Fitting a nanobody to a bacterial DUF5615 protein

A phenylalanine on a helix near the target's C-terminus is the landmark of this site, with a tryptophan next door. The target is a bacterial DUF5615 domain-containing protein, possibly just one domain of it, and the binder is a nanobody. Every structure and binding effect here is computed, and nothing has been measured.

Target sequence: MKVYLDDDMDSNVLIGLLEKAGHKVVSPRAAGTRGQTDENHLRYAAEQGFVLLTANAVDFIELHQQWMSRRETHHGILIVYRENNPVQDMTLQEIAQAITRVERSGLGLENSYQNLNFWRGGGQA

Starting nanobody: QVKLEESGGGLVQAGGSLRLSCAASGSTSSLDQMGWFRQAPGKEREFVADIKIADGSTYYADSVKGRFTIYRDNYKNTVYLQMNSLKPEDTAVYYCNAWDVKKKAPYWGQGTQVTVSS

Predicted complex (target, then binder):
Amino acid sequence: MKVYLDDDMDSNVLIGLLEKAGHKVVSPRAAGTRGQTDENHLRYAAEQGFVLLTANAVDFIELHQQWMSRRETHHGILIVYRENNPVQDMTLQEIAQAITRVERSGLGLENSYQNLNFWRGGGQA
Amino acid sequence: QVKLEESGGGLVQAGGSLRLSCAASGSTSSLDQMGWFRQAPGKEREFVADIKIADGSTYYADSVKGRFTIYRDNYKNTVYLQMNSLKPEDTAVYYCNAWDVKKKAPYWGQGTQVTVSS
Repeated sequence: MKVYLDDDMDSNVLIGLLEKAGHKVVSPRAAGTRGQTDENHLRYAAEQGFVLLTANAVDFIELHQQWMSRRETHHGILIVYRENNPVQDMTLQEIAQAITRVERSGLGLENSYQNLNFWRGGGQA
Repeated sequence: QVKLEESGGGLVQAGGSLRLSCAASGSTSSLDQMGWFRQAPGKEREFVADIKIADGSTYYADSVKGRFTIYRDNYKNTVYLQMNSLKPEDTAVYYCNAWDVKKKAPYWGQGTQVTVSS
């Protein structure tokens, strides 16, 4: 999968895990987009053909809805929900594994947002 | 707490149809999506479909697009999965799920078996 990281997901460890899993990854540091607005991050991802990964659910769901109403398009948004609780939150390894599960599922992500926490750990009932 | 109850699974021949139901009860005001995952024996759980509660938008896995339809009954906090043109590869336990935006927590049903014979 081609993944662009939002500033809040920009981690050398996560980049390494995603690349080891066979994903192509771009960080804001590498793209020269560090510290830009959420819309500029989504625009970069959309223009470059990347799925955006973020932990900022509220702002990116709102941007998505605004873009759909304006008939703008993107290649998908993956949202990680976090509580700043290392017991409850997905680890970086779990995030990378969840992204791989999304790719292997064949789910088309164009013009959609998806909750990545549903893809954690195989989701056994 | 939210409770999800699935129904409508069963045995059906290939080419047939089933409708799954998922009723949500309890403290449902913070749910922002409901959907379905499925798990076949020996495989990982996979996404099937979801519906966003705020705007009614729907999303489907490529393997079910055009055959399955997810929709919601506003009166009953119930989500349905209409499954048409069923194939043996659709055989799985189907799990309803929901996301609570305040608790940032998933809810899962107990699952309902769908078996498609050739």

Numbering runs sequentially along each chain, without an antibody scheme. At the start, the nanobody's framework and CDR3 surround the target's Phe118, while CDR2 meets the strand carrying target Tyr113. Mutations are always in the binder, and each design is compared with the template, the best design so far.

1. Problem: Binder Gln33, in CDR1, rests against target Phe118. What does Q33Y do? Solution: Predicted affinity falls sharply, and the model finds no reliable way to dock the nanobody. Tyrosine may fit poorly here, but there are no contacts to check.

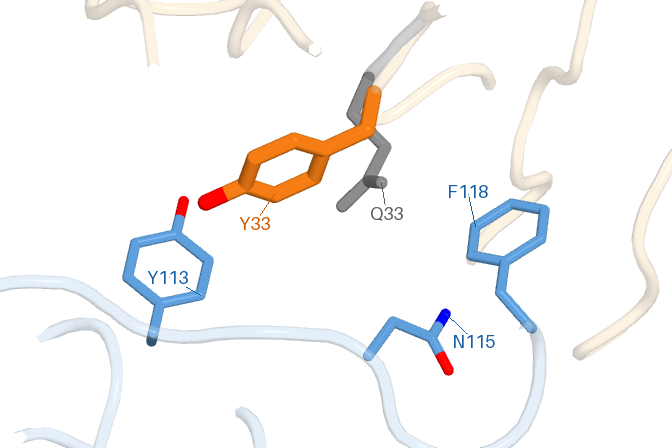
Q33Y laid onto the template's pose by target Tyr113, Asn115 and Phe118, with the old side chain gray, the new one orange and the target blue. Here and below, any dashes link polar atoms that lie close in one sampled model; a bond that most other predictions lack is treated as absent in the text.

2. Problem: Binder Ala98, in CDR3, only grazes target Phe118. How does the larger side chain of A98L fare? Solution: It is inferior by the score. Leucine gets no real purchase on the ring, and binder Lys104 loses its hydrogen bond to the backbone of target Arg82. The bulk may disturb CDR3.

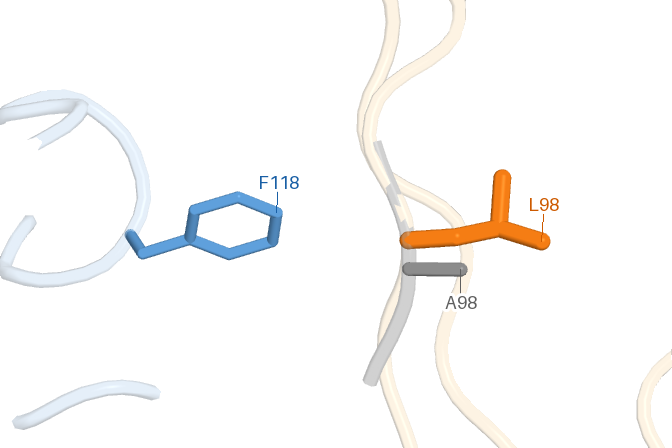
A98L beside target Phe118.

3. Problem: Binder Lys104, in CDR3, lies against target Glu83, forms a salt bridge with it and hydrogen-bonds to the Arg82 backbone. What follows from K104T? Solution: The design is far less likely to bind, by the model, and its placement is uncertain. Threonine probably lacks the reach and charge to engage this loop.

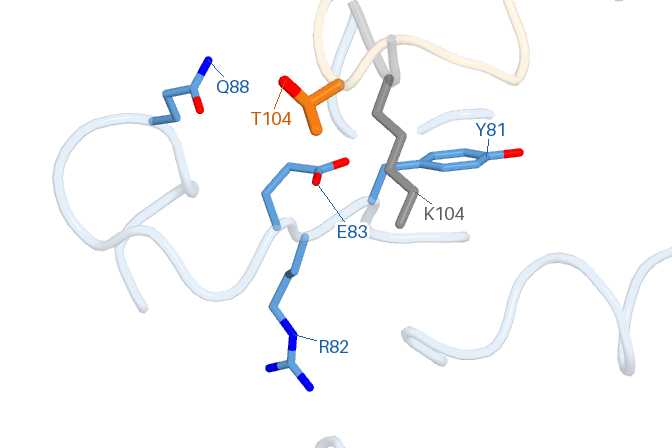
K104T laid onto the template's pose, with target Tyr81, Arg82, Glu83 and Gln88.

4. Problem: Binder Asp32, in CDR1, just brushes target Tyr81. Does lengthening it with D32E matter? Solution: The mutation is predicted to be harmless but no help, so the template stays. Glutamate meets target Ile61 and Tyr113, hydrogen-bonding to the latter. Other contacts shift, and binder Lys104 loses its backbone bond, so gains and losses may cancel.

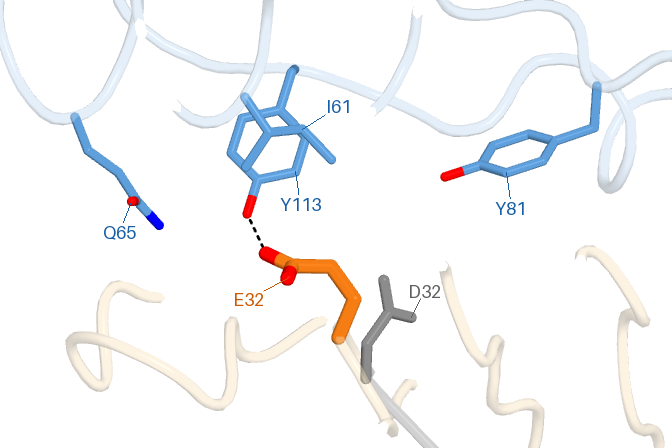
D32E with target Ile61, Gln65, Tyr81 and Tyr113.

5. Problem: Q33L puts an aliphatic side chain where binder Gln33 touches target Phe118. How does it compare? Solution: It is far inferior by the score, with no trustworthy docking. Since tyrosine also fares badly, glutamine's polar amide may matter more than added hydrophobic surface.

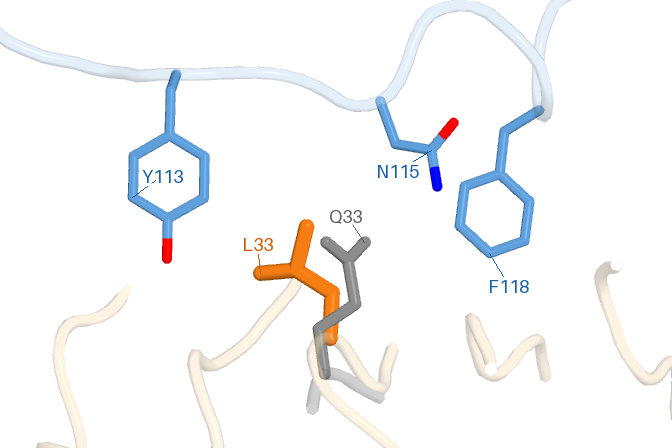
Q33L laid onto the template's pose, with target Tyr113, Asn115 and Phe118.

6. Problem: Binder Ala98 sits at the fringe of target Phe118. What about a ring, through A98F? Solution: Predicted affinity falls. Like leucine, phenylalanine hardly meets the target, which suggests that bulk here strains the nanobody without adding interface.

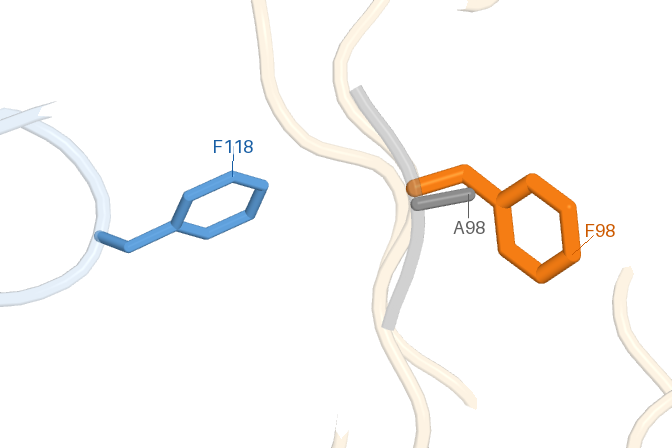
A98F beside target Phe118.

7. Problem: Binder Lys52, in CDR2, leans on target Tyr113 and hydrogen-bonds to its backbone. What is the effect of K52L? Solution: It is predicted to be harmful. The nanobody docks differently, and leucine has no consistent partner. Lysine's amine may help hold CDR2 against the target strand.

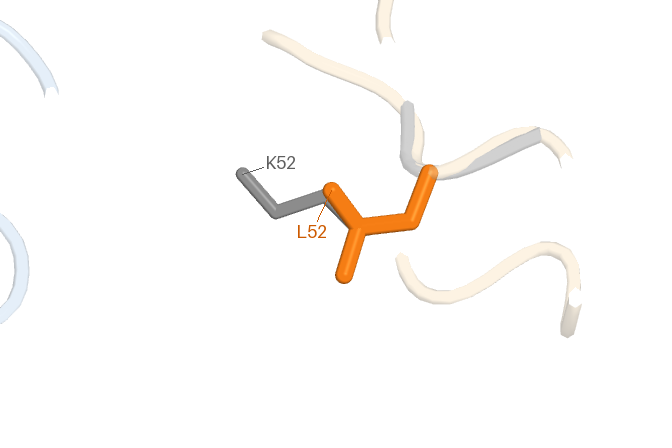
K52L with the old binder laid onto the new pose, and no target residue near enough to draw.

8. Problem: Binder Trp99, in CDR3, spreads across target Tyr81, Asn115, Asn117 and Phe118. What happens with the smaller side chain of W99T? Solution: Predicted affinity rises, and this becomes the template. Threonine still touches Tyr81 and Asn115 and now hydrogen-bonds to Asn115. Binder Val101 reaches target Val58, binder Pro106 reaches Asn117, and binder Tyr59 bonds to the Asn111 backbone, although Lys104 loses its own backbone bond. A small polar residue seems to let CDR3 settle better.

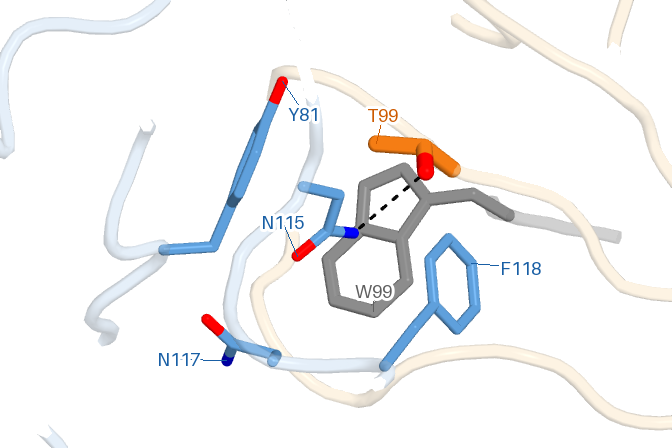
W99T with target Tyr81, Asn115, Asn117 and Phe118.

9. Problem: In this template, binder Asp32 touches target Tyr113 and hydrogen-bonds to it. Where does D32S lead? Solution: By the model, binding becomes much less likely, and no dependable arrangement emerges. Glutamate was tolerated earlier, so the position may need a carboxylate, or more reach than serine offers.

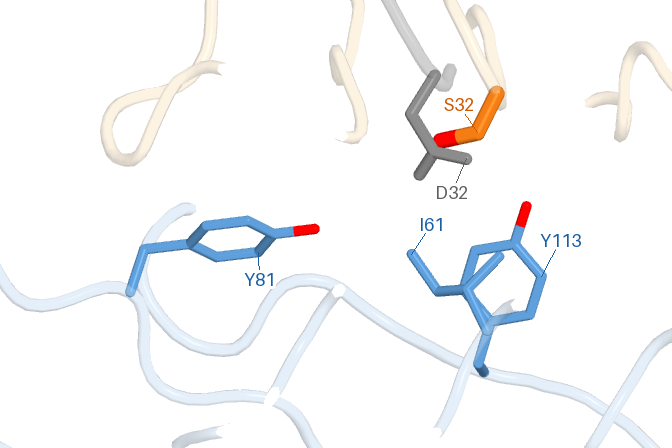
D32S with target Ile61, Tyr81 and Tyr113.

10. Problem: Binder Tyr59, in CDR2, contacts target Ser112 and hydrogen-bonds to the Asn111 backbone. What does Y59L bring? Solution: The design is superior by the score and becomes the template. Leucine gives up those contacts for target Leu107, while binder Asp50 gains a hydrogen bond to target Gln114. Pairing the leucines plausibly buries nonpolar surface.

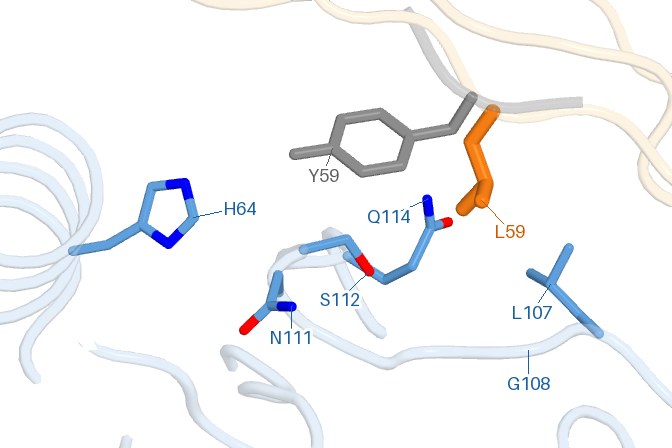
Y59L with target Leu107, Asn111, Ser112 and Gln114.

11. Problem: Binder Pro106, in CDR3, sits against target Asn117 and Phe118. How does the charge of P106E fare? Solution: It is predicted to be very harmful, and the model cannot place the nanobody with confidence. Burying a carboxylate against Phe118 would likely be costly.

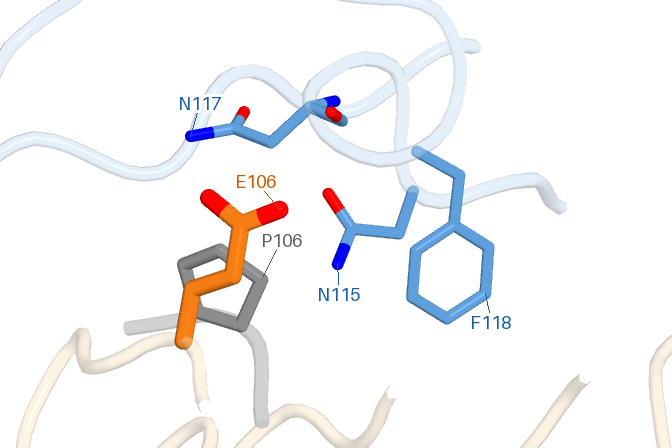
P106E with target Asn115, Asn117 and Phe118.

12. Problem: Binder Asp55, in CDR2, has no lasting contact with the target. Does D55L make a difference? Solution: Binding is more likely, by the model, and the template now carries W99T, Y59L and D55L. Leucine lies against Gln65 and Met68 on a target helix. This new nonpolar contact apparently outweighs a lost hydrogen bond between the backbone of binder Ala105 and target Glu83.

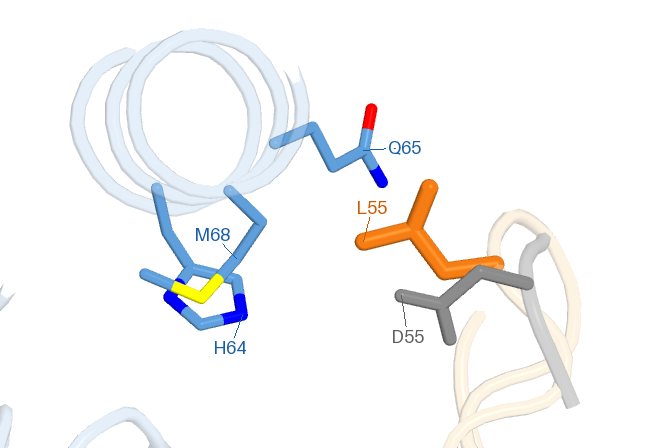
D55L with target His64, Gln65 and Met68.

13. Problem: Binder Lys52 still touches target Tyr113 and bonds to its backbone. What comes of K52V? Solution: Predicted affinity drops steeply. Valine keeps touching Tyr113 but cannot make the bond, and binder Asp32 no longer rests on that residue. Binder Gln33 picks up a bond to the Tyr113 backbone and Val101 reaches target Ile61, yet neither makes up the loss. As with leucine, the missing amine is the likely cause.

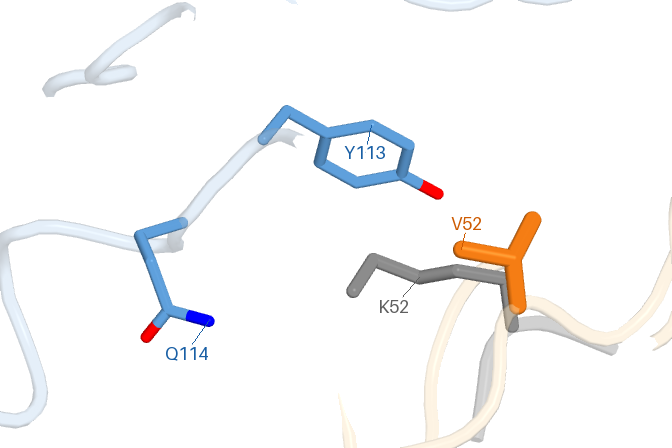
K52V with target Tyr113 and Gln114.

14. Problem: P106A trims the binder proline that contacts target Asn117 and Phe118. What is the result? Solution: Predicted affinity holds about level, and the template stays. Alanine keeps Phe118 and lets go of Asn117. Set beside glutamate, this suggests that being small and nonpolar matters more than having proline's ring.

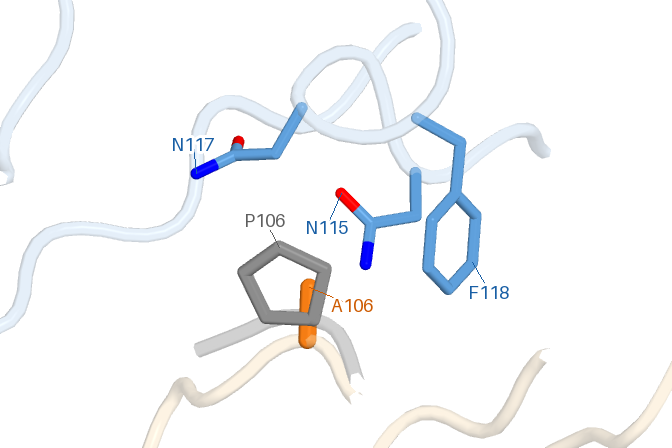
P106A with target Asn115, Asn117 and Phe118.

15. Problem: Binder Val101, in CDR3, now only skims target Val58, Ile61 and Tyr81. What does V101P change? Solution: The design is about equal by the score and is not carried forward. Proline nestles against all of them and Ala57 too. The contacts do not explain why closer packing earns nothing.

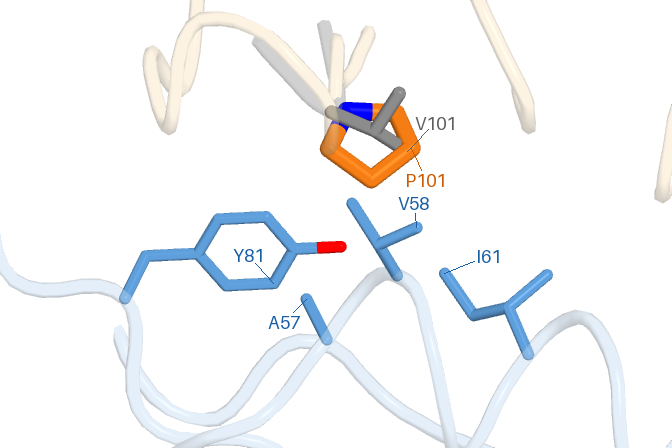
V101P with target Ala57, Val58, Ile61 and Tyr81.

16. Problem: Binder Leu59 touches target Leu107. With D55L now present, how does restoring tyrosine through L59Y compare? Solution: It is inferior by the score. Tyrosine returns to target Ser112 and the Asn111 backbone and leaves Leu107, supporting the idea that Leu107 is the more valuable partner.

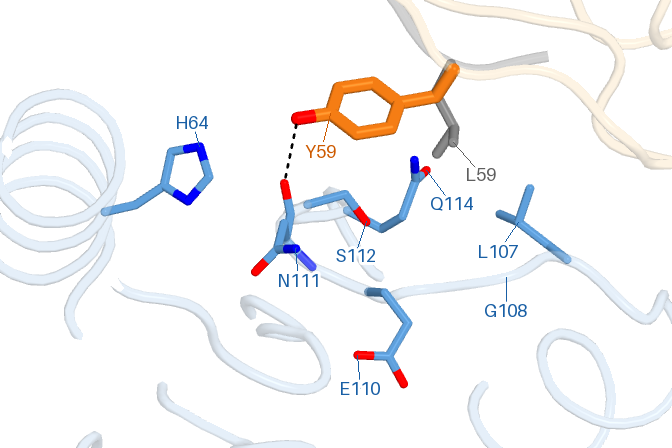
L59Y with target Leu107, Asn111, Ser112 and Gln114.

17. Problem: L59K puts a charged residue where binder Leu59 meets target Leu107. How does the model respond? Solution: Predicted affinity is essentially unchanged, and leucine stays. Lysine keeps Leu107, touches target Gly108 and bonds to its backbone, while the bond from binder Ala105 to target Glu83 returns. Its hydrocarbon stem probably stands in for leucine.

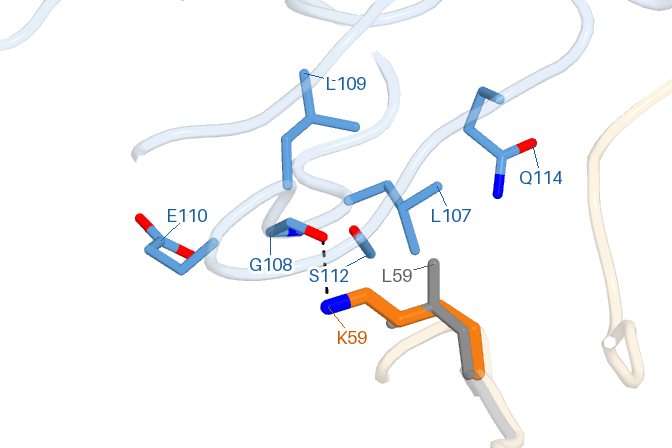
L59K with target Leu107, Gly108 and Ser112.

18. Problem: What if binder Leu59, against target Leu107, becomes a neutral amide through L59Q? Solution: The mutation is predicted to be neutral, leaving the template in place. Glutamine touches target Leu107 and Ser112 and hydrogen-bonds to Ser112, Gln114 and the Gly108 backbone. These bonds may only repay the cost of shedding water. What leucine, lysine and glutamine share is the Leu107 contact.

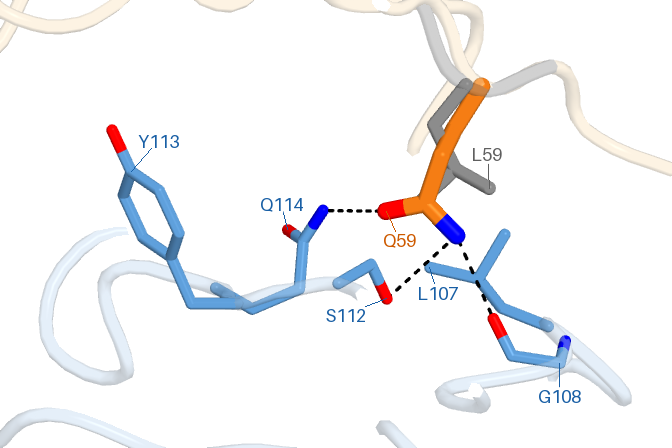
L59Q with target Leu107, Gly108, Ser112 and Gln114.

The best design overall is design 12, combining W99T, Y59L and D55L. It is far superior to the start by the score, and its interface is predicted with confidence.

Final nanobody: QVKLEESGGGLVQAGGSLRLSCAASGSTSSLDQMGWFRQAPGKEREFVADIKIALGSTLYADSVKGRFTIYRDNYKNTVYLQMNSLKPEDTAVYYCNATDVKKKAPYWGQGTQVTVSS

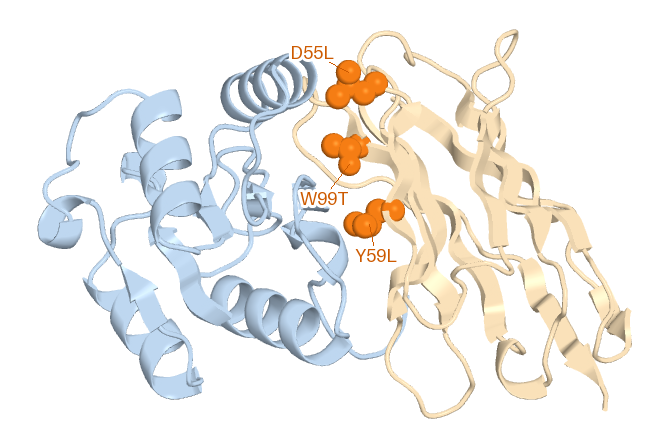
The whole final complex, with the target pale blue, the binder pale orange and side chains that differ from the start as orange spheres.

So what does this target want? In the predictions, its Phe118, Trp119 and Leu107 form a nonpolar core, covered by binder Phe37, Phe47, Asn97, Pro106 and Trp108, with binder Glu44 forming salt bridges to target Arg101 and Arg104. Of these binder positions only 106 was varied, and it favors a small nonpolar residue.

Around that core, the predictions favor threonine at binder position 99 to bond with target Asn115, leucine at 55 against Gln65 and Met68, and a side chain at 59 that reaches Leu107, whether leucine, lysine or glutamine. They favor an acid at 32 and lysine at 52 for target Tyr113. They also favor keeping binder Gln33 and Lys104, each varied only on the starting design; Lys104 ends up against target Tyr81 and Arg82. They disfavor bulk at 98, tyrosine or leucine at 33, aliphatic replacements at 52, serine at 32, threonine at 104, tyrosine at 59 and glutamate at 106.